User: My target is dual specificity phosphatase 16: MAHEMIGTQIVTESLVALLESGTEKVLLIDSRPFVEYNTSHILEAININCSKLMKRRLQQDKVLITELIQHSAKHKVDIDCNQKVVVYDQSSQDVGSLSSDCFLTVLLGKLERSFNSVHLLAGPDATEWDWLCVKCQQYLSKA
The starting design is an 88-residue minibinder: NRLRDDLLRLWRKVHRAGGTSDEEIERLFEYLYRNRYTNPDARSTMFNLALIALDKIGDPGEAERLYVEFIKGDVAFPDQVAAEIAAQ

Backbone model:
């Protein structure tokens, strides 16, 4: 049984399978507020903070999403349009339910212009979160 | 400068709920702010705080100017800074 979801959203099992395979370069984006990210986050996830200023700058093309990713990262990120981008906020389940003007909609839209493969991670819920954190530690840890 | 003061105020609010003493809160802030261009964790933290603080400014033009001024000193990713300046 295939666990990967088709389309613009994926489930936690599909992300874990992707990381486990090791065949794809994955860019993880945490779109939660800074306080939540600072409290705990998935290893190597880059916080793209929900911000009215940054939403306006993205919408006005005053900043490229790849520039924002570099500026938000805690290390230099090797950005490649062919890597898979996975975005999570722990509360959204599918792209179709997002309002047209919310930050996540703007973020996903800008990512799709720069990357060939962009996905929203449905959830994850608390149990899936713990599992995902363990798996990311296994597969993304740089030693 | 005025953005630094706004960042400190926001930092205090973020940490008061956790019970951290005011002295420890301010000492950590001073470390992070002093190293915001040379330490990647400090830079990321100050960048995110700046976005929150700038969102509280009612005039979008003033917020934009302060943002650009804030990133001009960032030498960790000079191509990113140059692109931000060119976009002005």
How does it sit?

Model: Mainly on its third and fourth helices. On helix 3, Asn48, Leu49 and Ile52 gather around target Phe34, while Phe47, Leu51 and Leu54 cover a patch including target Leu53, Met54 and Leu68. Binder Asp55 hydrogen-bonds to the backbone of target Lys52 and Leu53. Binder Tyr67 lies against target Leu53, Met54 and Arg57, and binder Glu64 and Glu84 form salt bridges with that arginine.

All structures and binding changes here are computed, not measured.

User: What happens with leucine in place of Ala63 and aspartate in place of Glu84 in the binder?

Model: This mutant is predicted to be severely damaging. Ala63, on helix 4, grazes target Leu53 and Arg56, and Glu84 reaches target Arg57 from helix 5. Crowding or lost reach could be responsible, but no reliable binding pose emerges to show new contacts.

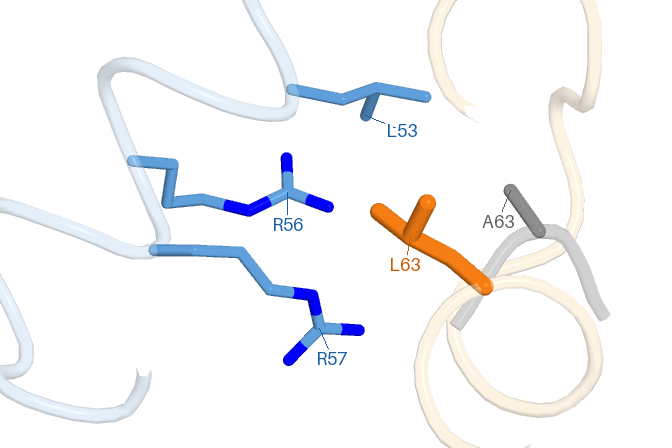
Leucine in place of Ala63 near target Leu53, Arg56 and Arg57, with the old side chain gray, the new orange and the target blue. In every panel, a dashed line is a polar contact in that particular model; the text counts only contacts that most of the models share.

User: Serine in place of Asn48, with lysine in place of Glu64?

Model: The pair is predicted to be very damaging, leaving the pose uncertain. Serine offers target Phe34 less surface, and lysine probably repels target Arg57.

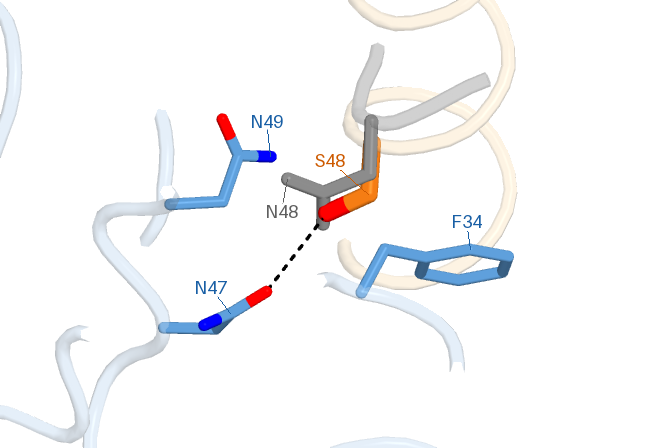
Serine in place of Asn48, near target Phe34, Asn47 and Asn49.

User: Tyrosine in place of Ile52 and valine in place of Leu54?

Model: These are predicted to be highly damaging, with no dependable pose. Tyrosine may crowd target Phe34, while valine, shorter and less suited to helices, may fall short of target Leu53.

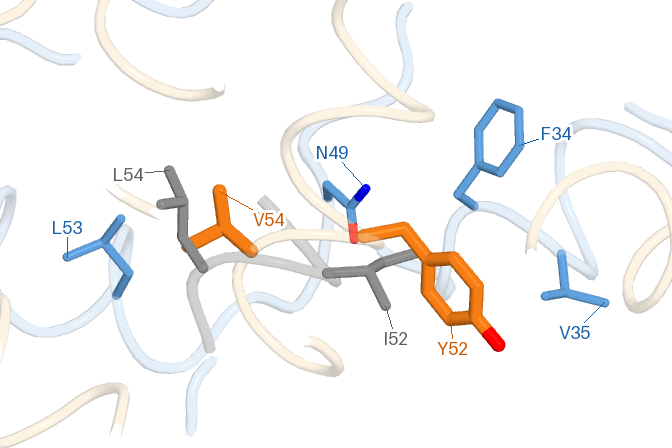
Tyrosine in place of Ile52 and valine in place of Leu54, near target Phe34 and Leu53.

User: Aspartate in place of Pro40 and arginine in place of Ile71?

Model: The prediction is strongly damaging. Pro40, in a loop, only brushes target Lys74, and Ile71 has no consistent partner, so the contacts don't explain it.

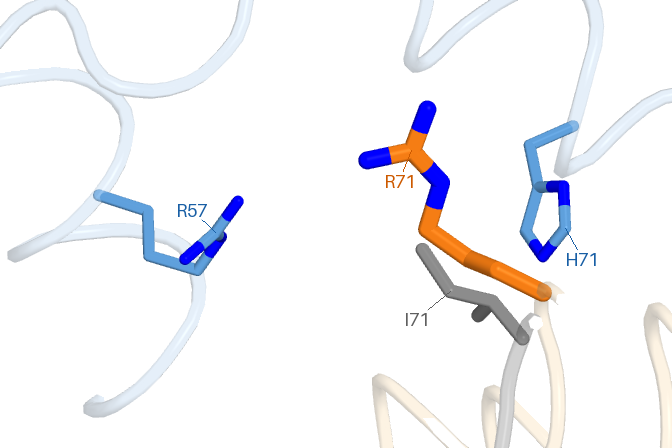
Arginine in place of Ile71, overlaid on the earlier pose near target Arg57 and His71.

User: Threonine in place of Asn48 and tryptophan in place of Glu84?

Model: This is predicted to be severely damaging, and placement becomes unclear. Tryptophan cannot keep the salt bridge to target Arg57, and branched threonine may fit target Phe34 poorly.

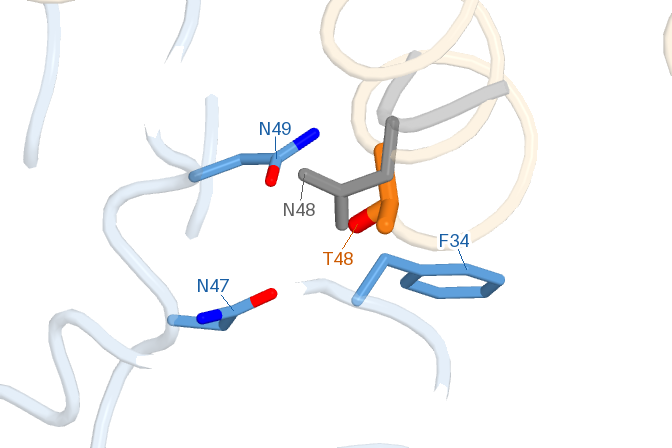
Threonine in place of Asn48, overlaid on the earlier pose near target Phe34.

User: Isoleucine in place of Leu51 and glutamate in place of Asp55?

Model: Though conservative, they are predicted to be very damaging. Leu51 rests against target Ser51 and Met54, and Asp55 bonds to the neighboring target backbone. Altered branching or length may spoil that close fit.

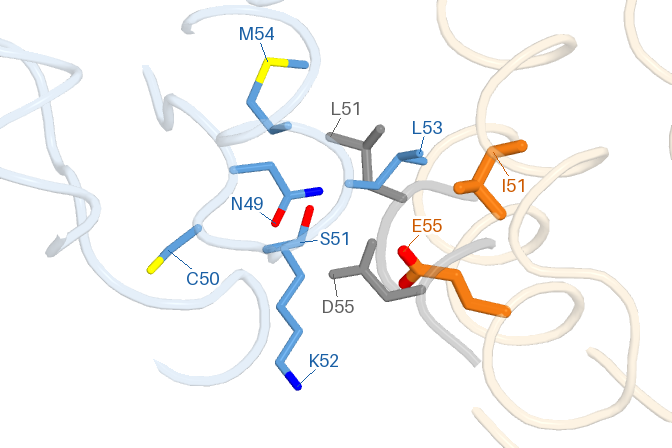
Glutamate in place of Asp55 and isoleucine in place of Leu51, near target Ser51 through Met54.

User: Glutamate in place of both Pro40 and Asp55?

Model: That too is predicted to be highly damaging, without a settled pose. Glutamate may be too long for Asp55's hydrogen bonds, though neither mutant isolates it.

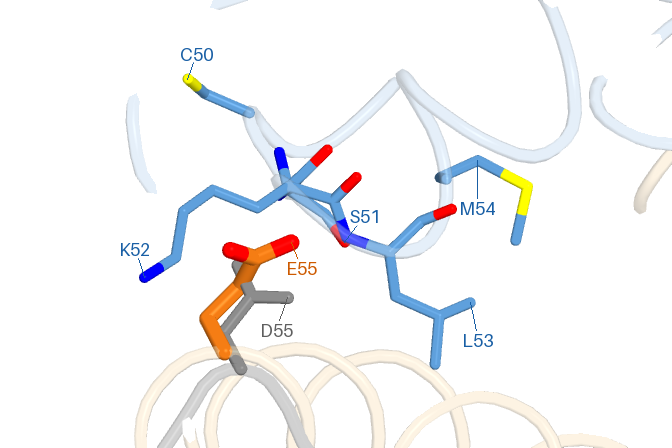
Glutamate in place of Asp55, overlaid on the earlier pose near target Lys52 and Leu53.

User: Glutamate in place of Arg43 and aspartate in place of Glu64?

Model: Together they are predicted to be strongly damaging. One reverses a helix 3 charge skimming target Gln70, His71 and Ala73; the other shortens a partner of target Arg57. With no trustworthy pose, the cause stays open.

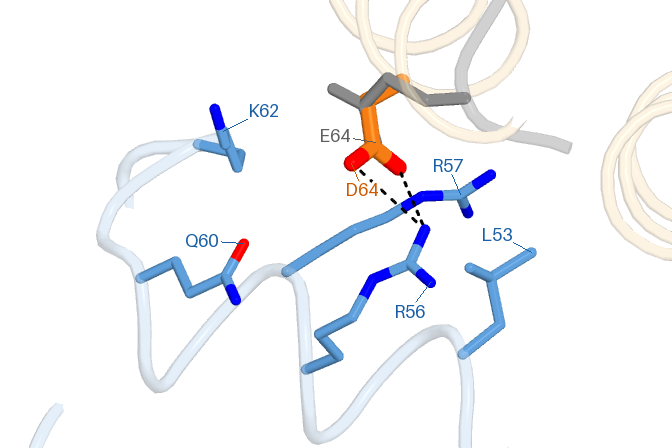
Aspartate in place of Glu64, near target Arg57 and Lys62.

User: Lysine in place of Arg43 and aspartate in place of Asn48?

Model: The combination is predicted to be severely damaging, its pose unresolved. Lysine preserves the charge near target His71, whereas aspartate adds one against target Phe34, where shedding water may be costly.

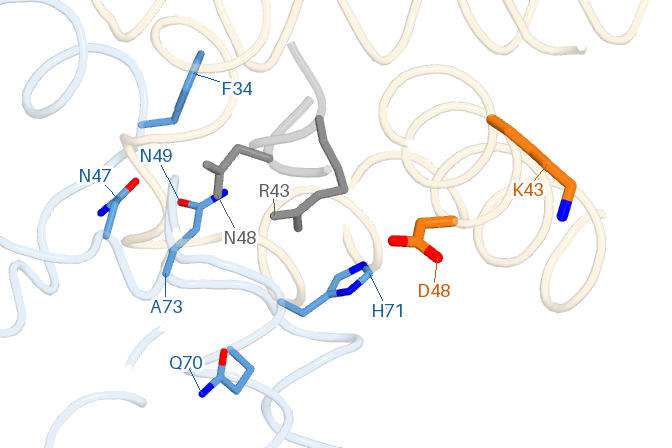
Aspartate in place of Asn48 and lysine in place of Arg43, overlaid on the earlier pose near target Phe34 and His71.

User: Tyrosine in place of Leu51 and serine in place of Asp74?

Model: They are predicted to be very damaging, so the start remains the working design. Tyrosine may overfill the space beside target Met54, and serine may lose Asp74's contact with target His71.

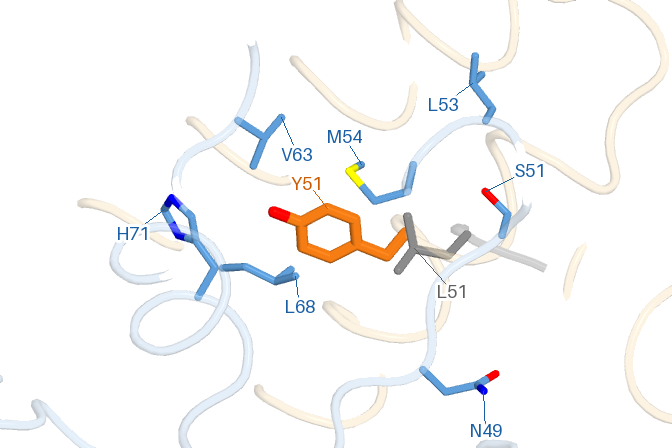
Tyrosine in place of Leu51, near target Ser51, Met54 and Leu68.

User: Glutamate in place of Asp41 and aspartate in place of Glu64?

Model: This mutant is predicted to be advantageous and becomes the working design. Where Asp41, on helix 3, hardly reaches target Lys74, Glu41 lies against it, and their backbones hydrogen-bond. Asp64 bridges to both target Arg57 and Lys62. These gains seem to outweigh losses that include binder Ser44's hydrogen bond to target Ser72 and binder Asp74's contact with target His71. Since Asp64 can be accommodated, suspicion for the earlier setback shifts toward Glu43.

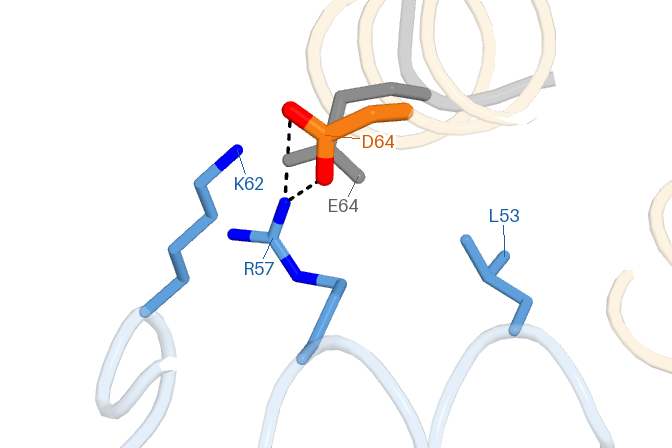
Aspartate in place of Glu64, beside target Leu53, Arg57 and Lys62.

User: Histidine in place of Phe47 and threonine in place of Leu54?

Model: The result is predicted to be highly damaging, with no clear pose. Phe47 covers target Leu68 and His71, and Leu54 meets target Leu53. More polar side chains probably suit this largely oily surface poorly.

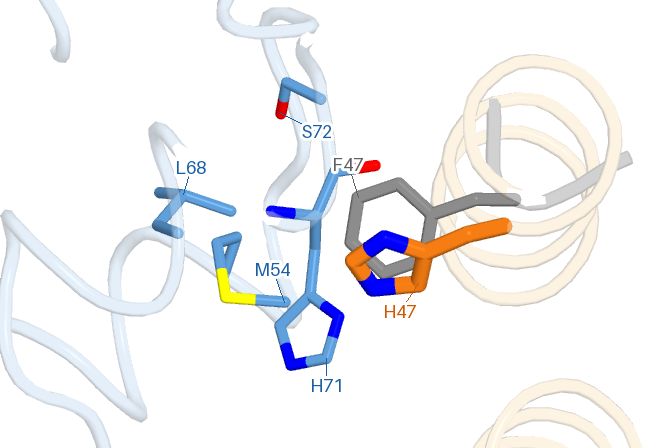
Histidine in place of Phe47, overlaid on the earlier pose near target Leu68 and His71.

User: Lysine in place of Arg43 and phenylalanine in place of Asp74?

Model: The pair is predicted to be advantageous, and both carry forward. Replacing arginine's glancing contacts, Lys43 hydrogen-bonds to the backbone of target Gln70 and leans on target His71. Phe74 also meets that histidine, which Asp74 no longer holds. Enclosing its ring plausibly helps, although contacts with target Val35, Asn49 and Ser72 drop away.

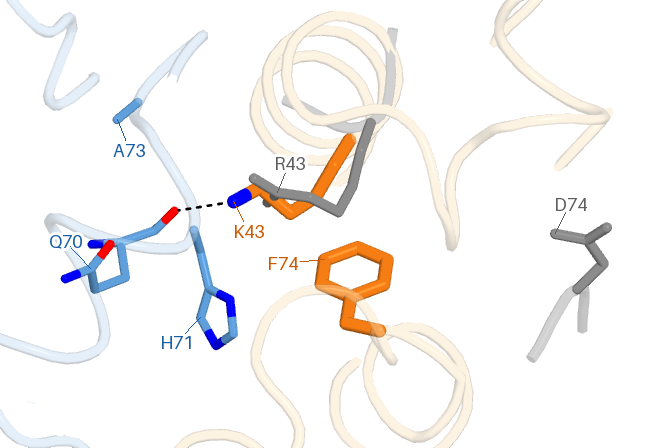
Lysine in place of Arg43 and phenylalanine in place of Asp74, near target Gln70 and His71.

User: Alanine in place of Gly18 and lysine in place of Ala83?

Model: This is predicted to be advantageous, and both join the working design. Neither position, on helices 1 and 5, steadily touches the target before or after, so the effect is presumably indirect, perhaps through helix stability. Binder Thr45 gains contact with target Phe34, while Asp55's bond to the backbone of target Lys52 drops out in this comparison.

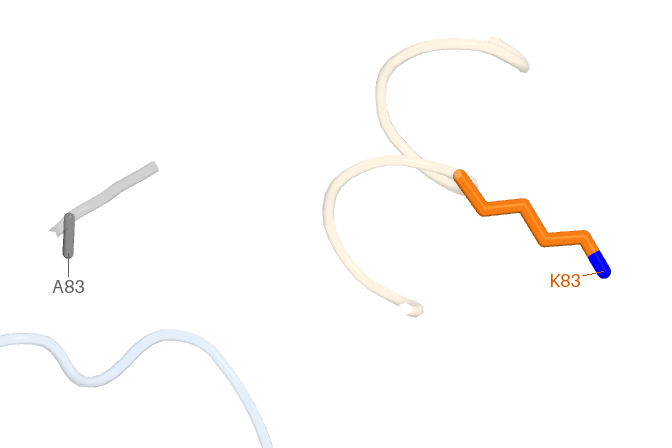
Lysine in place of Ala83, with the old binder overlaid on the new pose and no target residue close enough to draw.

User: Phenylalanine in place of Leu54 and threonine in place of Val75?

Model: They are predicted to be damaging and are not kept. Phe54 still meets target Leu53, but Thr75, on helix 4, loses valine's faint touch on target His71. Binder Ser44 regains its starting contacts, while Thr45 leaves target Phe34 and Phe74 leaves target His71, suggesting an unfavorable shift.

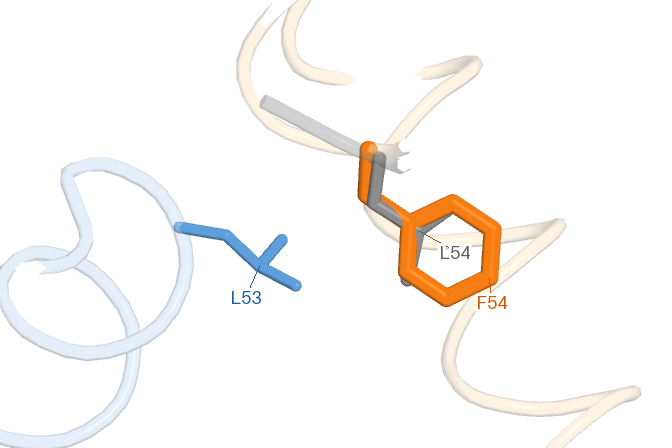
Phenylalanine in place of Leu54, near target Leu53.

User: Leucine in place of Ile52 and arginine in place of Asp55?

Model: These are predicted to be severely damaging, with no credible pose. In the working design, Asp55 is modelled hydrogen-bonding to target Ser51 and the backbone of Leu53 and, once more, Lys52. Long, positive arginine is unlikely to reproduce that, and leucine may alter the fit against target Phe34.

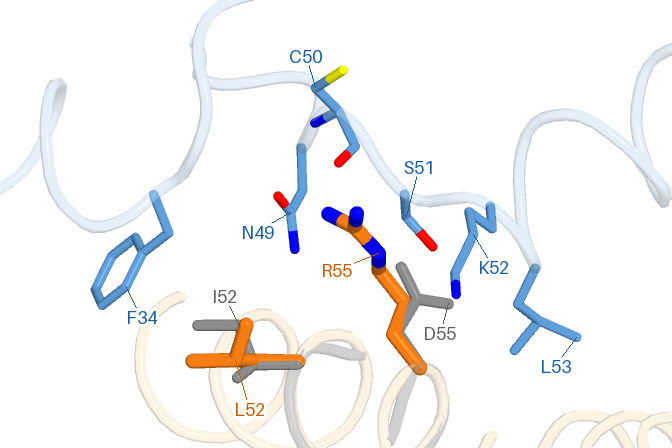
Arginine in place of Asp55 and leucine in place of Ile52, overlaid on the earlier pose near target Phe34 and Lys52.

User: Asparagine in place of Asp55 and glutamate in place of Phe74?

Model: This mutant is predicted to be very damaging and cannot be reliably placed. Neutral asparagine may accept the target backbone's hydrogen bonds less well, and glutamate removes the ring beside target His71.

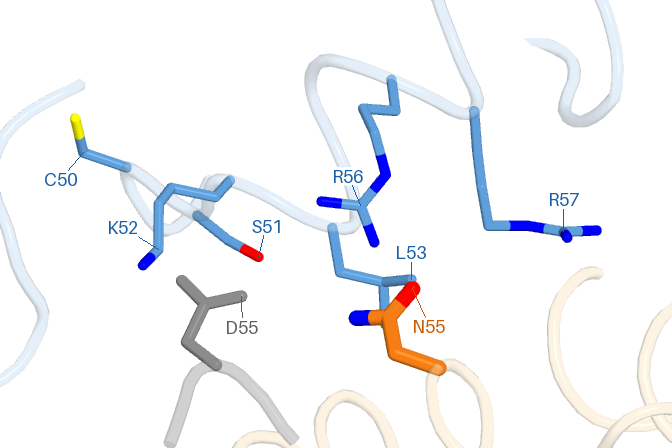
Asparagine in place of Asp55, overlaid on the earlier pose near target Ser51, Lys52 and Leu53.

User: Which design comes out best?

Model: The one carrying Ala18, Glu41, Lys43, Asp64, Phe74 and Lys83, together predicted to be strongly advantageous over the start, with a confidently modelled interface: NRLRDDLLRLWRKVHRAAGTSDEEIERLFEYLYRNRYTNPEAKSTMFNLALIALDKIGDPGEADRLYVEFIKGFVAFPDQVAKEIAAQ

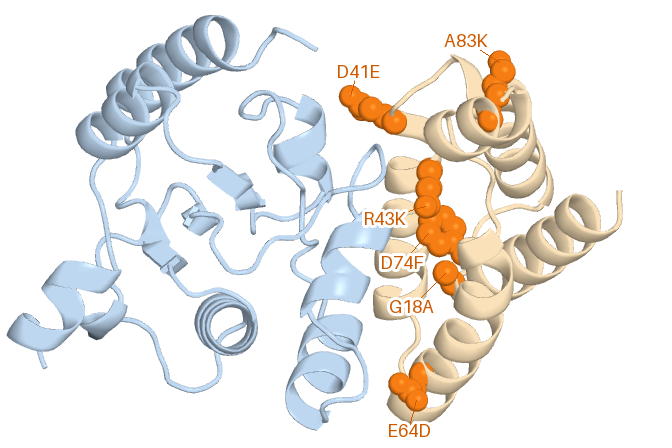
The final complex, with the target pale blue, the binder pale orange and substituted side chains as orange spheres.

User: What does this target want from a binder?

Model: The predictions favor a hydrophobic center, with binder Phe47, Leu51, Leu54 and Tyr67 over target Leu53, Met54 and Leu68, beside a short acid, Asp55, bonded to the target backbone. Target Phe34 suits uncharged neighbors: binder Thr45, Asn48 and Ile52. Around these, the predictions favor binder Asp64 between target Arg57 and Lys62, binder Glu41 against target Lys74, and binder Lys43, Ile71 and Phe74 surrounding target His71.

They disfavor replacing binder Asp55 or Asn48, making the center bulkier or more polar, and reversing the charge at binder positions 43 or 64. Because every substitution comes paired with another, these single-position preferences remain inferences.